# Designing a minibinder for a phage head closure protein

The target is a phage head closure protein from unclassified Gemella, possibly a single domain of it.

Target sequence: MSLMYNLQPASVLTFKETVSKSGAKSKEWVEDREIKLSLNSVSELYFADDFKRSEVSHIALTFDKSLSSRNNRLKIGGRVFEIVSCSSEHRLSFLSLKEYVYNG

Starting binder sequence: PESFDEAFDRILRKMIKEFKKNGGKKPLKIIEKAEPEADGLPDEIFLMLINALNRILFSLAKQ

A model of the two together, with the target as the first chain:
């Protein structure tokens, strides 16, 4: 069997809001765990149309079931992705991702 | 008893046959139908099936 798959490590970022004793708020994305996923551009995935929206650049496949678009982002190879949607009802989870582009 | 390589090949062939039978529609339904057949396969092998299917479907769609 000569086929390859490309699971790679990805850091899970979780949204945290903290309030100091003085009442100052901070909102940040905290790296709290690592998962394995296969990262594919939408042009590489035949069935991307089932998950594609105009802002989606990548589809990730993972066996992890704990992610949500509201609470999590992914850091993969130094690149940060927003989770546009999750489809986790099958053996594999399909994650629609938009690469975060830092302006400024 | 069937090896993992033999199961991989059998399941992949069934998935491709189902894709052609359905006129190239709804590739996620093909994956969904294959999940019970692949229940005895490790997650790693199942992912390899999905990647192999993806490559073959692109090849067929280019024709």
């Amino acid at each position: 069997m000569s086929l390859m798959y490309n699971l790679q490590p990805a850091s899970v970022l979780t949204f945290k809001e903290t309030v100091s004793k003085s009442g100052a708020k901070s909102k940040e994305w905290v790296e709290d765990r690592e998962i394995k996923l296969s990262l594919n551009s939408v042009s590489e995935l035949y069935f991307a149309d089932d998950f594609k929206r105009s802002e989606v650049s990548h589809i990730a496949l993972t066996f992890d079931k704990s992610l949500s678009s509201r609470n999590n982002r992914l850091k993969i190879g130094g690149r940060v992705f927003e989770i546009v949607s999750c489809s986790s009802e099958h053996r594999l989870s399909f994650l629609s991702l938009k690469e975060y582009v830092y302006n400024g | 008893p069937e090896s993992f390589d033999e199961a991989f090949d059998r399941i992949l062939r069934k998935m491709i046959k189902e894709f052609k039978k359905n006129g190239g529609k709804k590739p996620l339904k093909i994956i969904e139908k294959a999940e019970p057949e692949a229940d005895g396969l490790p997650d790693e092998i199942f992912l390899m099936l999905i990647n192999a299917l993806n490559r073959i479907l692109f090849s067929l769609a280019k024709q």

All structures and effects described here come from computational modelling and may differ from real binding.

## p.Asp43Trp, p.Glu44Met and p.Ala52Trp

What happens when the binder's third helix takes two tryptophans and a methionine?

Prediction: The mutant scores far below the starting design. It cannot be placed reliably on the target, so its contacts are unknown. Binder Glu44 and Ala52 have no steady partners to lose, but Asp43 lies against target Phe63 and forms a salt bridge with target Arg91. Tryptophan cannot supply that negative charge, which may explain part of the loss.

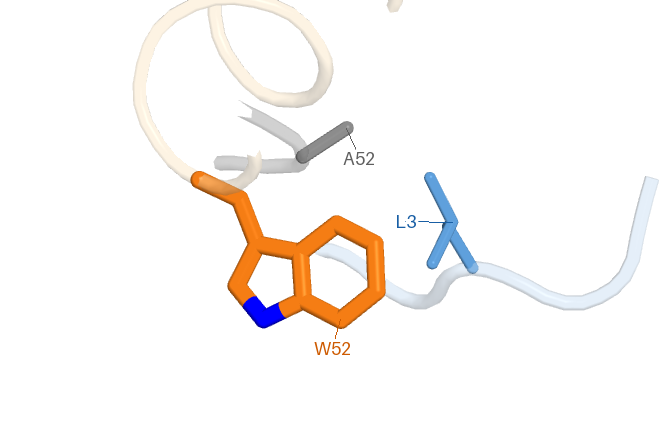
p.Ala52Trp near target Leu3, laid onto the earlier pose, with the old side chain gray, the new one orange and target residues blue. The close-ups each come from a single predicted structure, whose polar contacts are dashed; the discussion ignores those that don't recur across predictions.

## p.Glu32Ile, p.Pro42Leu and p.Ala61Phe

Do larger or more hydrophobic side chains suit the second helix, the loop after it and the third helix?

Prediction: This is a much poorer predicted binder, with no dependable pose. In the starting design, binder Glu32 rests against target His90, Pro42 grazes target Arg91, and Ala61 meets target Tyr46. Losing proline could loosen the loop, and phenylalanine could crowd the tyrosine, but the replacements cannot be judged separately.

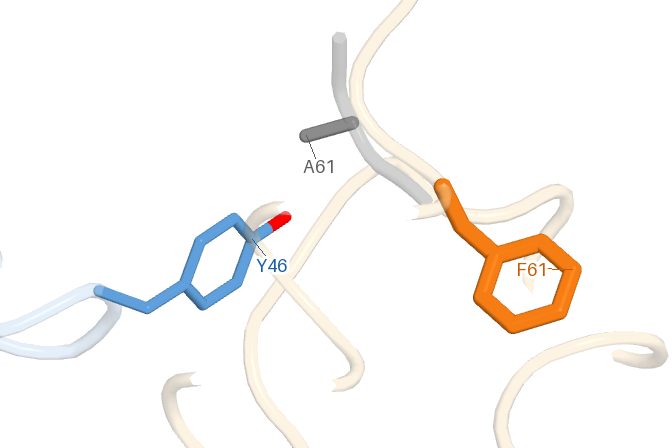
p.Ala61Phe beside target Tyr46, laid onto the earlier pose.

## p.Leu41Arg and p.Glu44Leu

How does the binder respond to an arginine in that loop and a leucine early in the third helix?

Prediction: A large predicted loss follows, and the docking becomes uncertain. Binder Leu41 hydrogen bonds to target Arg91 through its backbone, which arginine could in principle also do. The new positive charge may be unwelcome so near Arg91, however. The mutant also gives up the negative charge of Glu44, a residue without steady target contact.

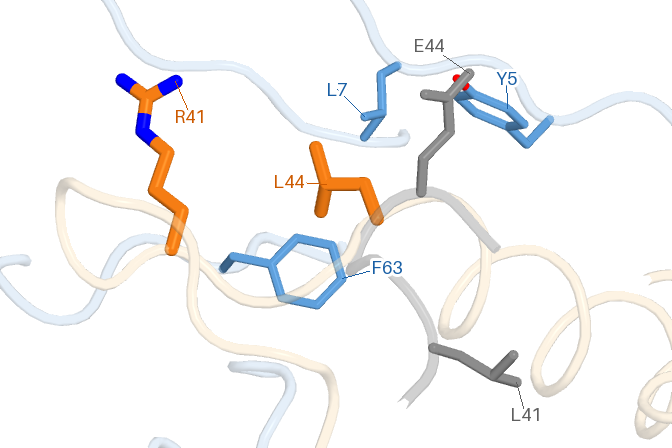
p.Glu44Leu and p.Leu41Arg with target Tyr5, Leu7 and Phe63, laid onto the earlier pose.

## p.Glu44Val, p.Ile50Leu and p.Leu57Gly

What do valine, leucine and glycine do along the third helix?

Prediction: They are predicted to impair binding severely, leaving no trustworthy pose. Binder Ile50 originally nestles against target Phe47 and Leu92, and binder Leu57 against target Tyr46. Glycine removes the latter side chain altogether. Both glycine and valine also form helices less readily than the residues they replace, so the helix itself may suffer.

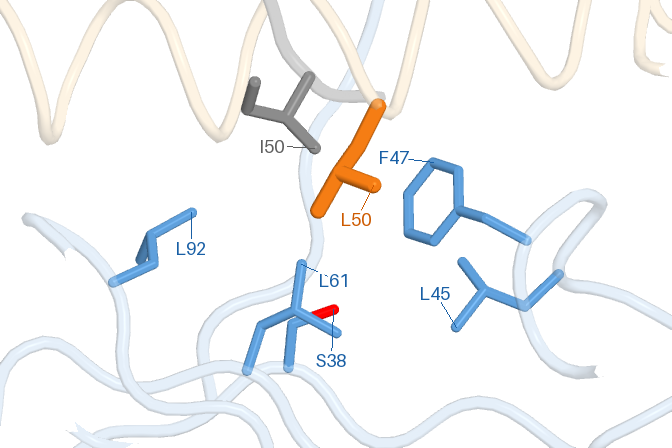
p.Ile50Leu among target Leu45, Phe47, Leu61 and Leu92, laid onto the earlier pose.

## p.Glu35Gln and p.Phe46His

What follows from an amide in the second helix and a polar ring in the third?

Prediction: The mutant scores about level with the starting design, which remains the running best. The pose shifts. Binder Gln35 keeps glutamate's contact with target His90 but hydrogen bonds to the backbone of target Leu92 instead of Arg91. Binder His46 retains target Arg91 and Leu92 while losing Phe63. Elsewhere, binder Asn51 gains a hydrogen bond to target Asn40, and binder Phe19 and Pro27 leave target Tyr46. These gains and losses may roughly cancel.

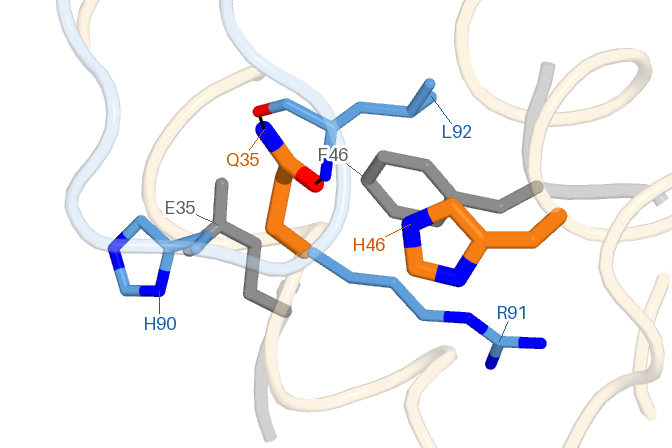
p.Glu35Gln and p.Phe46His with target His90, Arg91 and Leu92, the old binder laid onto the new pose.

## p.Leu28Glu, p.Phe46His and p.Asn54Leu

What if that histidine comes with a glutamate in the second helix and a leucine in the third?

Prediction: The mutant is expected to be a far stronger binder and becomes the running best, carrying all three replacements forward.

The pose shifts again. Binder His46 stays against target Arg91 and Leu92 and now hydrogen bonds to Arg91, which phenylalanine's ring cannot do. Binder Leu54 rests against target Asn40, giving up asparagine's hydrogen bonds to the backbone of target Glu44 and Tyr46. Binder Glu28 loses leucine's contacts, including target Phe47, Phe51 and Phe94. Meanwhile, binder Glu32 moves from target His90 to Phe94, and binder Glu35 gains a hydrogen bond to the backbone of target Leu92.

The new seating plausibly drives the gain. Because His46 also appears in the preceding, level mutant, histidine cannot simply take the credit.

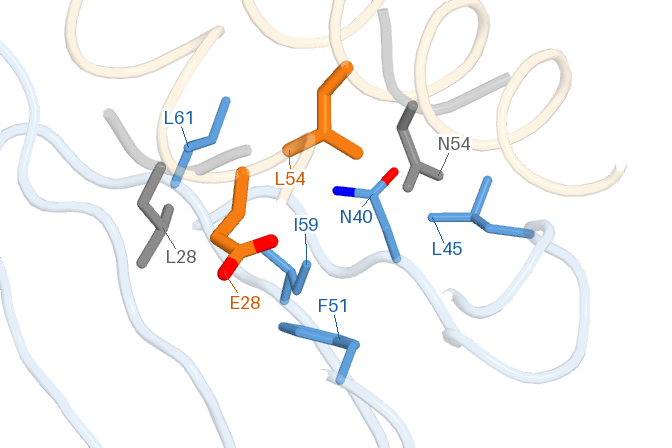
p.Asn54Leu and p.Leu28Glu with target Asn40, Leu45, Phe51, Ile59 and Leu61, the old binder laid onto the new pose.

## p.Pro42Trp, p.Asn51Arg and p.Arg55His

Can the binder take a tryptophan in the loop, with arginine and histidine along the third helix?

Prediction: The mutant falls far below the running best, and its placement is unresolved. In the running best, binder Asn51 hydrogen bonds to target Ser38 and Asn40 and touches Leu61, while binder Arg55 also bonds to Asn40. A long arginine probably fits poorly where a compact amide serves these strand residues. The changes at binder Arg55 and Pro42, which only skims target Arg91, may also matter.

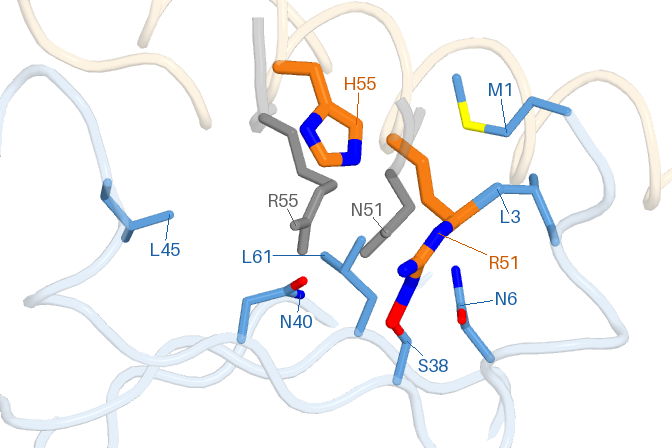
p.Asn51Arg and p.Arg55His near target Leu3, Ser38, Asn40, Leu45 and Leu61.

## p.Glu35Ser, p.Leu54Ile and p.Arg55Glu

What comes of a shorter side chain in the second helix, plus a leucine isomer and a charge reversal in the third?

Prediction: Predicted binding weakens sharply. Binder Ser35 still touches target His90 and Phe94 but loses glutamate's hydrogen bonds to the backbone of Arg91 and Leu92, presumably because it is too short. Binder Glu55 loses arginine's bond to target Asn40, and binder Asp39 loses its salt bridge with target Arg91. Binder Ile54 adds contact with target Ile59 and Leu61, apparently too little to compensate.

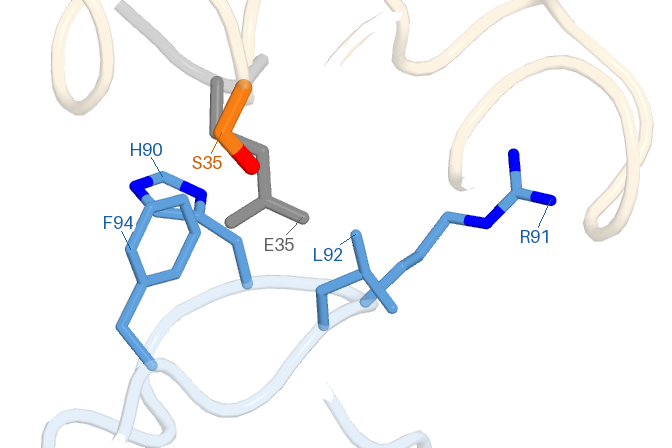
p.Glu35Ser beside target His90, Arg91, Leu92 and Phe94.

## p.Glu32Ala and p.His46Phe

What if binder position 32 shrinks to alanine and position 46 returns to phenylalanine?

Prediction: The result is a much poorer predicted binder than the running best. Binder Ala32 no longer reaches target Phe94. Binder Phe46 still lies against target Arg91 and Leu92 but lacks histidine's hydrogen bond, and binder Glu35 loses its bond to the target's Leu92 backbone. This suggests that the polar ring helps in this pose, although the alanine may share the blame.

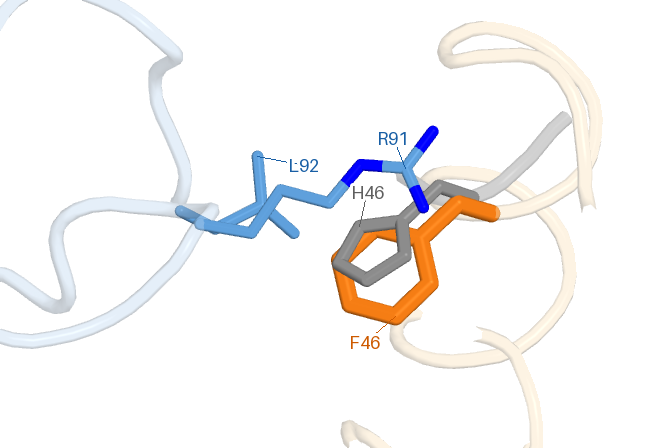
p.His46Phe beside target Arg91 and Leu92.

## p.Glu44Phe and p.Leu47Phe

How do two phenylalanines fare near the beginning of the third helix?

Prediction: This mutant scores below the running best. Binder Phe44, like glutamate, only brushes target Leu3. Binder Phe47 keeps leucine's contacts with target Leu7, Leu61, Phe63 and Leu92, and adds Ser38. However, binder Glu32 and Glu35 both lose target Phe94. The larger ring may nudge the second helix away, so extra contact in one place need not help the whole interface.

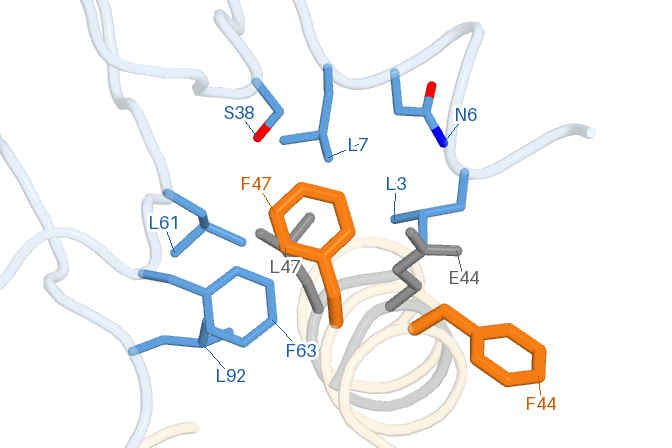
p.Leu47Phe and p.Glu44Phe with target Leu3, Leu7, Ser38, Leu61, Phe63 and Leu92.

## p.Glu28Ser and p.Ile50Leu

Does it matter if the second helix takes a serine while an isoleucine in the third becomes leucine?

Prediction: The pair is predicted to impair binding. Neither glutamate nor serine at binder position 28 has a steady target partner. Binder Ile50 touches target Leu61, Leu92 and Phe94, whereas Leu50 keeps only Leu92, and neighbouring Asn51 also loses target Leu61. Isoleucine branches closer to the backbone than leucine, and that shape probably suits this hydrophobic patch better.

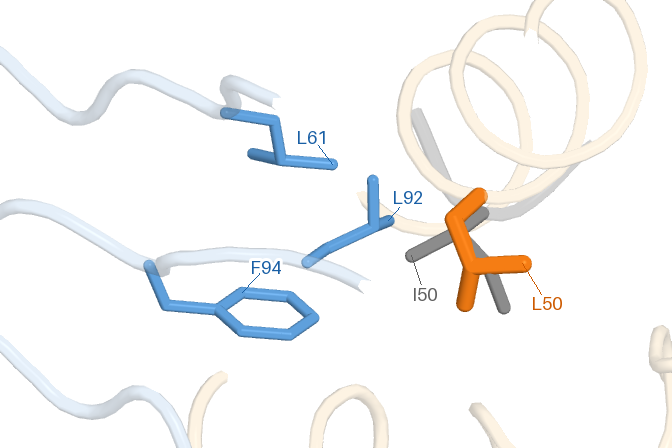
p.Ile50Leu with target Leu61, Leu92 and Phe94.

## p.His46Leu, p.Ala61Gly and p.Gln63Val

What does leucine do at binder position 46, alongside two replacements at the C-terminal end?

Prediction: The mutant is expected to be a far weaker binder. The pose shifts, and binder Leu46 touches target Arg91 and Leu92 without histidine's hydrogen bond. Binder Asp39 also loses its hold on target His90. At the binder's end, Gly61 drops a faint contact with target Tyr46, and position 63 has no steady partner before or after. Disturbed polar contacts around the target's Arg91 loop seem the likelier cause.

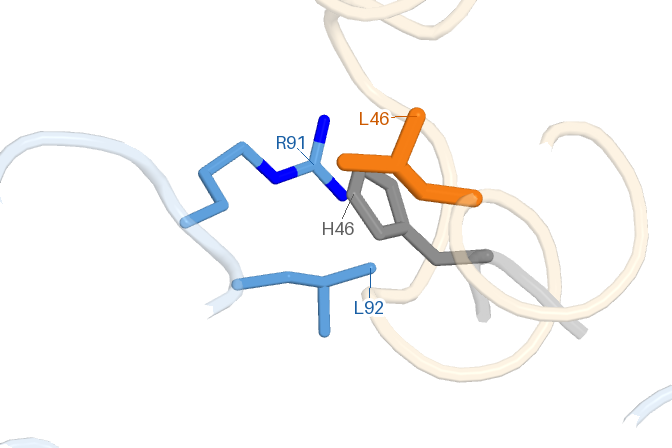
p.His46Leu beside target Arg91 and Leu92.

## p.Glu35Gln and p.Pro36Ser

What happens when neighbouring residues in the second helix become glutamine and serine?

Prediction: The two bring a predicted loss. Binder Gln35 keeps the hydrogen bond to the backbone of target Leu92 but loses the one to Arg91, along with contact with Phe94. Binder Ser36 lacks proline's contact with target His90, and binder Asp39 lets go of His90 too. Proline's rigid ring may help position this stretch, though its effect is not separated from glutamine's.

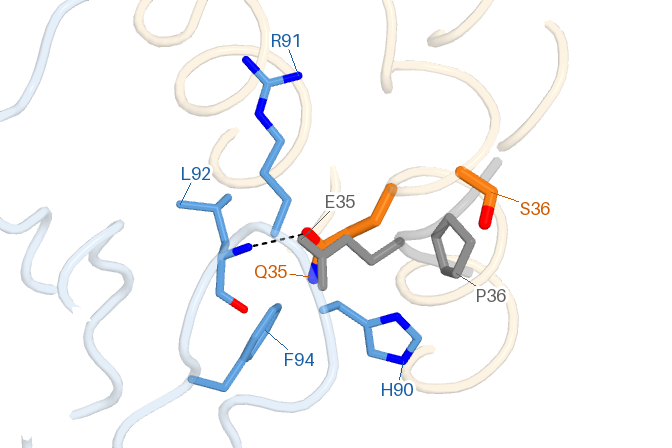
p.Glu35Gln and p.Pro36Ser with target His90, Arg91, Leu92 and Phe94.

## p.Asn51Arg, p.Leu54Asp and p.Ser59Gly

How does the third helix fare with two new charges and a glycine?

Prediction: The mutant scores far below the running best, with no credible docking. Arginine again displaces the binder's Asn51 amide, which bonds to target Ser38 and Asn40. Aspartate puts a charge where binder Leu54 covers target Asn40, and burying a charge is usually costly. Binder Ser59 has no steady contact, but glycine could weaken its helix.

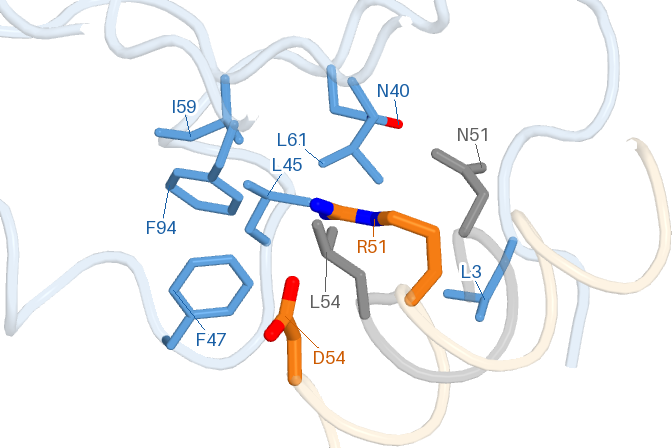
p.Asn51Arg and p.Leu54Asp near target Asn40, Leu45, Ile59, Leu61 and Phe94.

## p.Glu32His, p.Ala38Arg and p.Asp43Met

What if the binder gives up two acidic residues and gains an arginine?

Prediction: A large predicted loss results, and no pose can be trusted. In the running best, binder Glu32 leans on target Phe94, Ala38 grazes target Arg91, and Asp43 forms a salt bridge with that arginine. Removing the bridge while adding a positive charge nearby probably makes the binder a poor electrostatic match for Arg91.

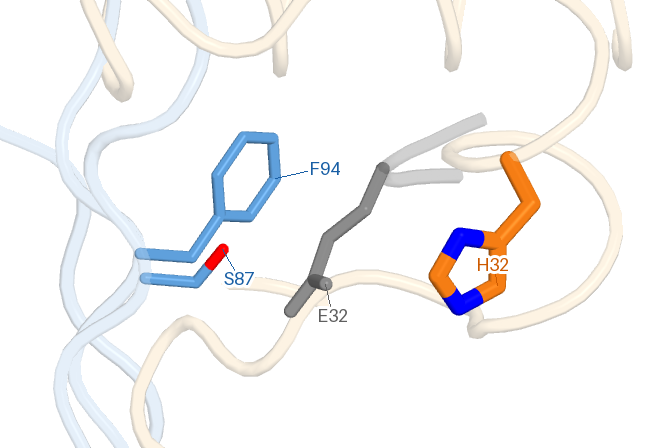
p.Glu32His with target Ser87 and Phe94, laid onto the earlier pose.

## p.Asp43Trp, p.Ile50Leu and p.Ser59Thr

What do tryptophan, leucine and threonine do together in the third helix?

Prediction: This is a far poorer predicted binder, again without a reliable placement. Binder Ser59 has no steady partner, so suspicion falls on the other replacements. Tryptophan removes the charge that pairs binder Asp43 with target Arg91, and leucine changes the shape that binder Ile50 presents to target Leu61, Leu92 and Phe94. Both appear in earlier losing mutants, though never alone.

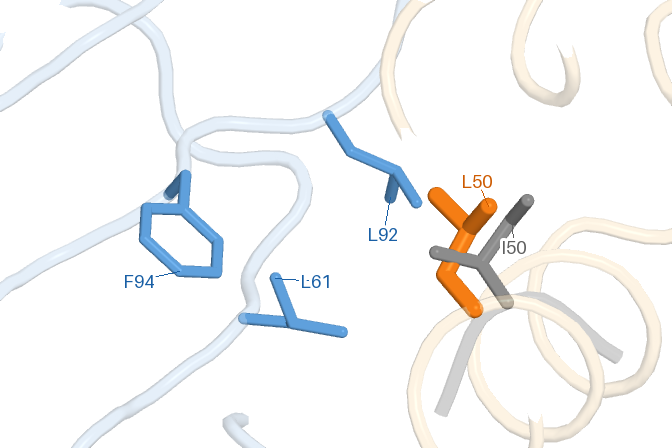
p.Ile50Leu among target Leu61, Leu92 and Phe94.

## p.Glu28Leu and p.Lys62Ala

What if binder position 28 returns to leucine while a lysine late in the third helix becomes alanine?

Prediction: The mutant scores above the running best and takes its place, so both replacements are carried forward. Binder Leu28 rests against target Ile59, whereas glutamate has no steady partner. Binder Leu54 also gains Ile59, and binder Phe58 trades target Leu45 for Val42. Binder Ala62 gives up lysine's contact with target Tyr46.

Better hydrophobic cover of target Ile59 is a plausible reason for the gain, although the alanine may contribute. The result also suggests that the earlier large gain does not depend on Glu28.

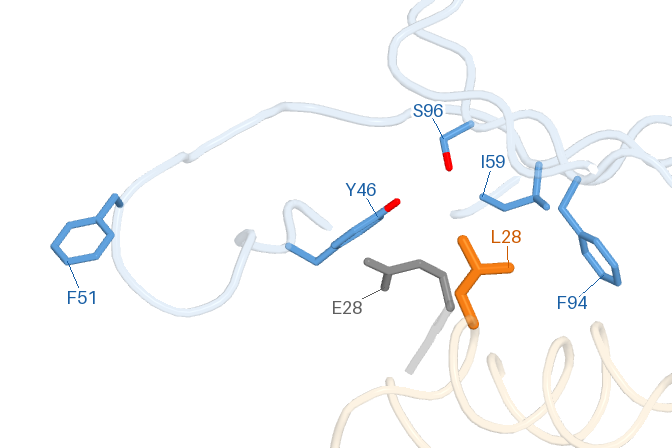
p.Glu28Leu with target Tyr46, Phe51, Ile59, Phe94 and Ser96.

## p.Leu28Tyr, p.Asp39Tyr and p.Met48Tyr

How do tyrosines fare in the second helix, the loop and the third helix?

Prediction: They are predicted to impair binding greatly. Binder Tyr28 meets target Phe94 instead of Ile59, while Tyr48 keeps methionine's contact with target Leu3 and adds Asn6. Binder Tyr39 touches target Arg91 and bonds to its backbone, but loses aspartate's salt bridge with it and the hydrogen bond to target His90. A small acid seems better suited to this basic loop than a neutral ring.

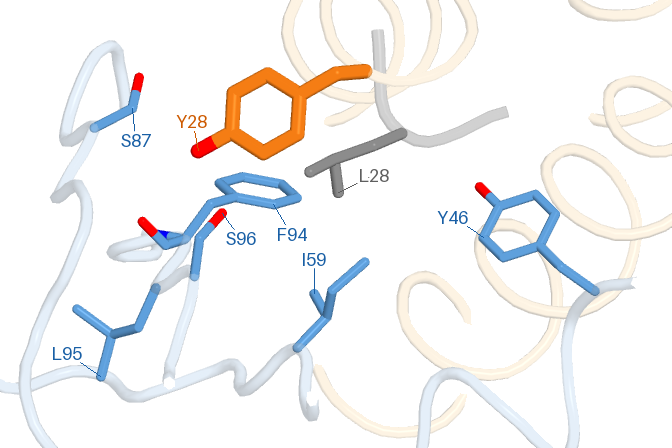
p.Leu28Tyr near target Tyr46, Ile59, Ser87, Phe94 and Ser96.

## p.Glu35Gln, p.Ala52Leu and p.Arg55Ile

What happens when glutamine in the second helix joins two hydrophobic replacements in the third?

Prediction: The mutant is expected to be a weaker binder than the running best. Binder Gln35 preserves glutamate's contacts, position 52 still has no steady partner, and Ile55, like arginine, only skims target Asn40. These local contacts do not explain the loss. The clearer change is at binder Asp39, which loses target His90 and its salt bridge with Arg91, perhaps as an indirect effect.

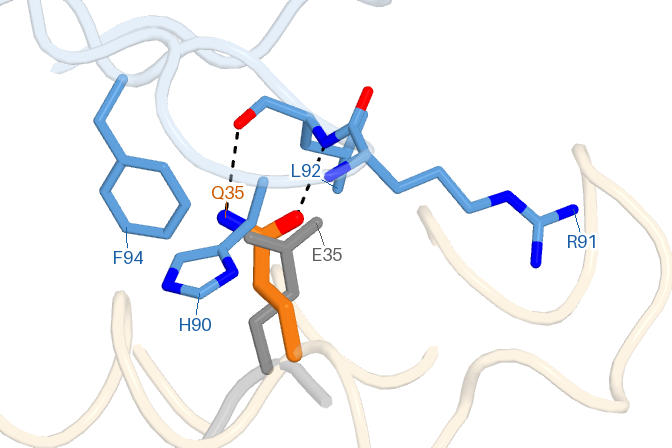
p.Glu35Gln beside target His90, Arg91, Leu92 and Phe94.

## The resulting design

The best design overall comes from the p.Glu28Leu and p.Lys62Ala mutant. With position 28 back to leucine, it differs from the start by p.Phe46His, p.Asn54Leu and p.Lys62Ala. It is a far better predicted binder than the starting design, and its interface is modelled with confidence.

Final binder sequence: PESFDEAFDRILRKMIKEFKKNGGKKPLKIIEKAEPEADGLPDEIHLMLINALLRILFSLAAQ

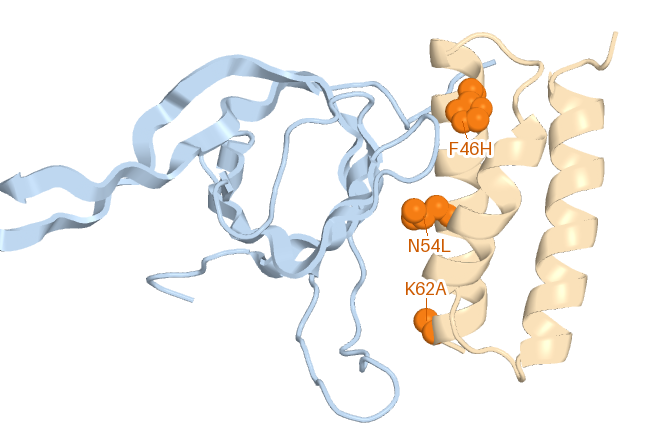
The whole final complex, with the target pale blue, the binder pale orange and the side chains that differ from the start as orange spheres.

## What does this target want from a binder?

The predictions favor acidic and polar groups around the target's His90, Arg91 and Leu92 loop. Binder Asp39 and Asp43 form salt bridges with Arg91, His46 hydrogen bonds to it, and Glu35 reaches the loop's backbone. Binder Pro36 rests against His90, and the backbone of binder Leu41 also bonds to Arg91.

Beside that loop, they favor well-fitted aliphatic side chains: binder Leu47 against target Leu7, Leu61, Phe63 and Leu92, and binder Ile50 against target Leu61, Leu92 and Phe94. Binder Leu28, Leu54 and Phe58 cover target Ile59, while Ile31 and Glu32 lean on target Phe94. A compact amide at binder position 51 suits target Ser38 and Asn40.

The predictions disfavor removing the binder's acids at positions 39 and 43, shortening Glu35, or making His46 nonpolar. They also disfavor aromatic rings at binder positions 28 and 47, leucine at 50, arginine at 38, 41 or 51, and glycine in the third helix. Because every mutant combines replacements, each of these preferences remains an inference.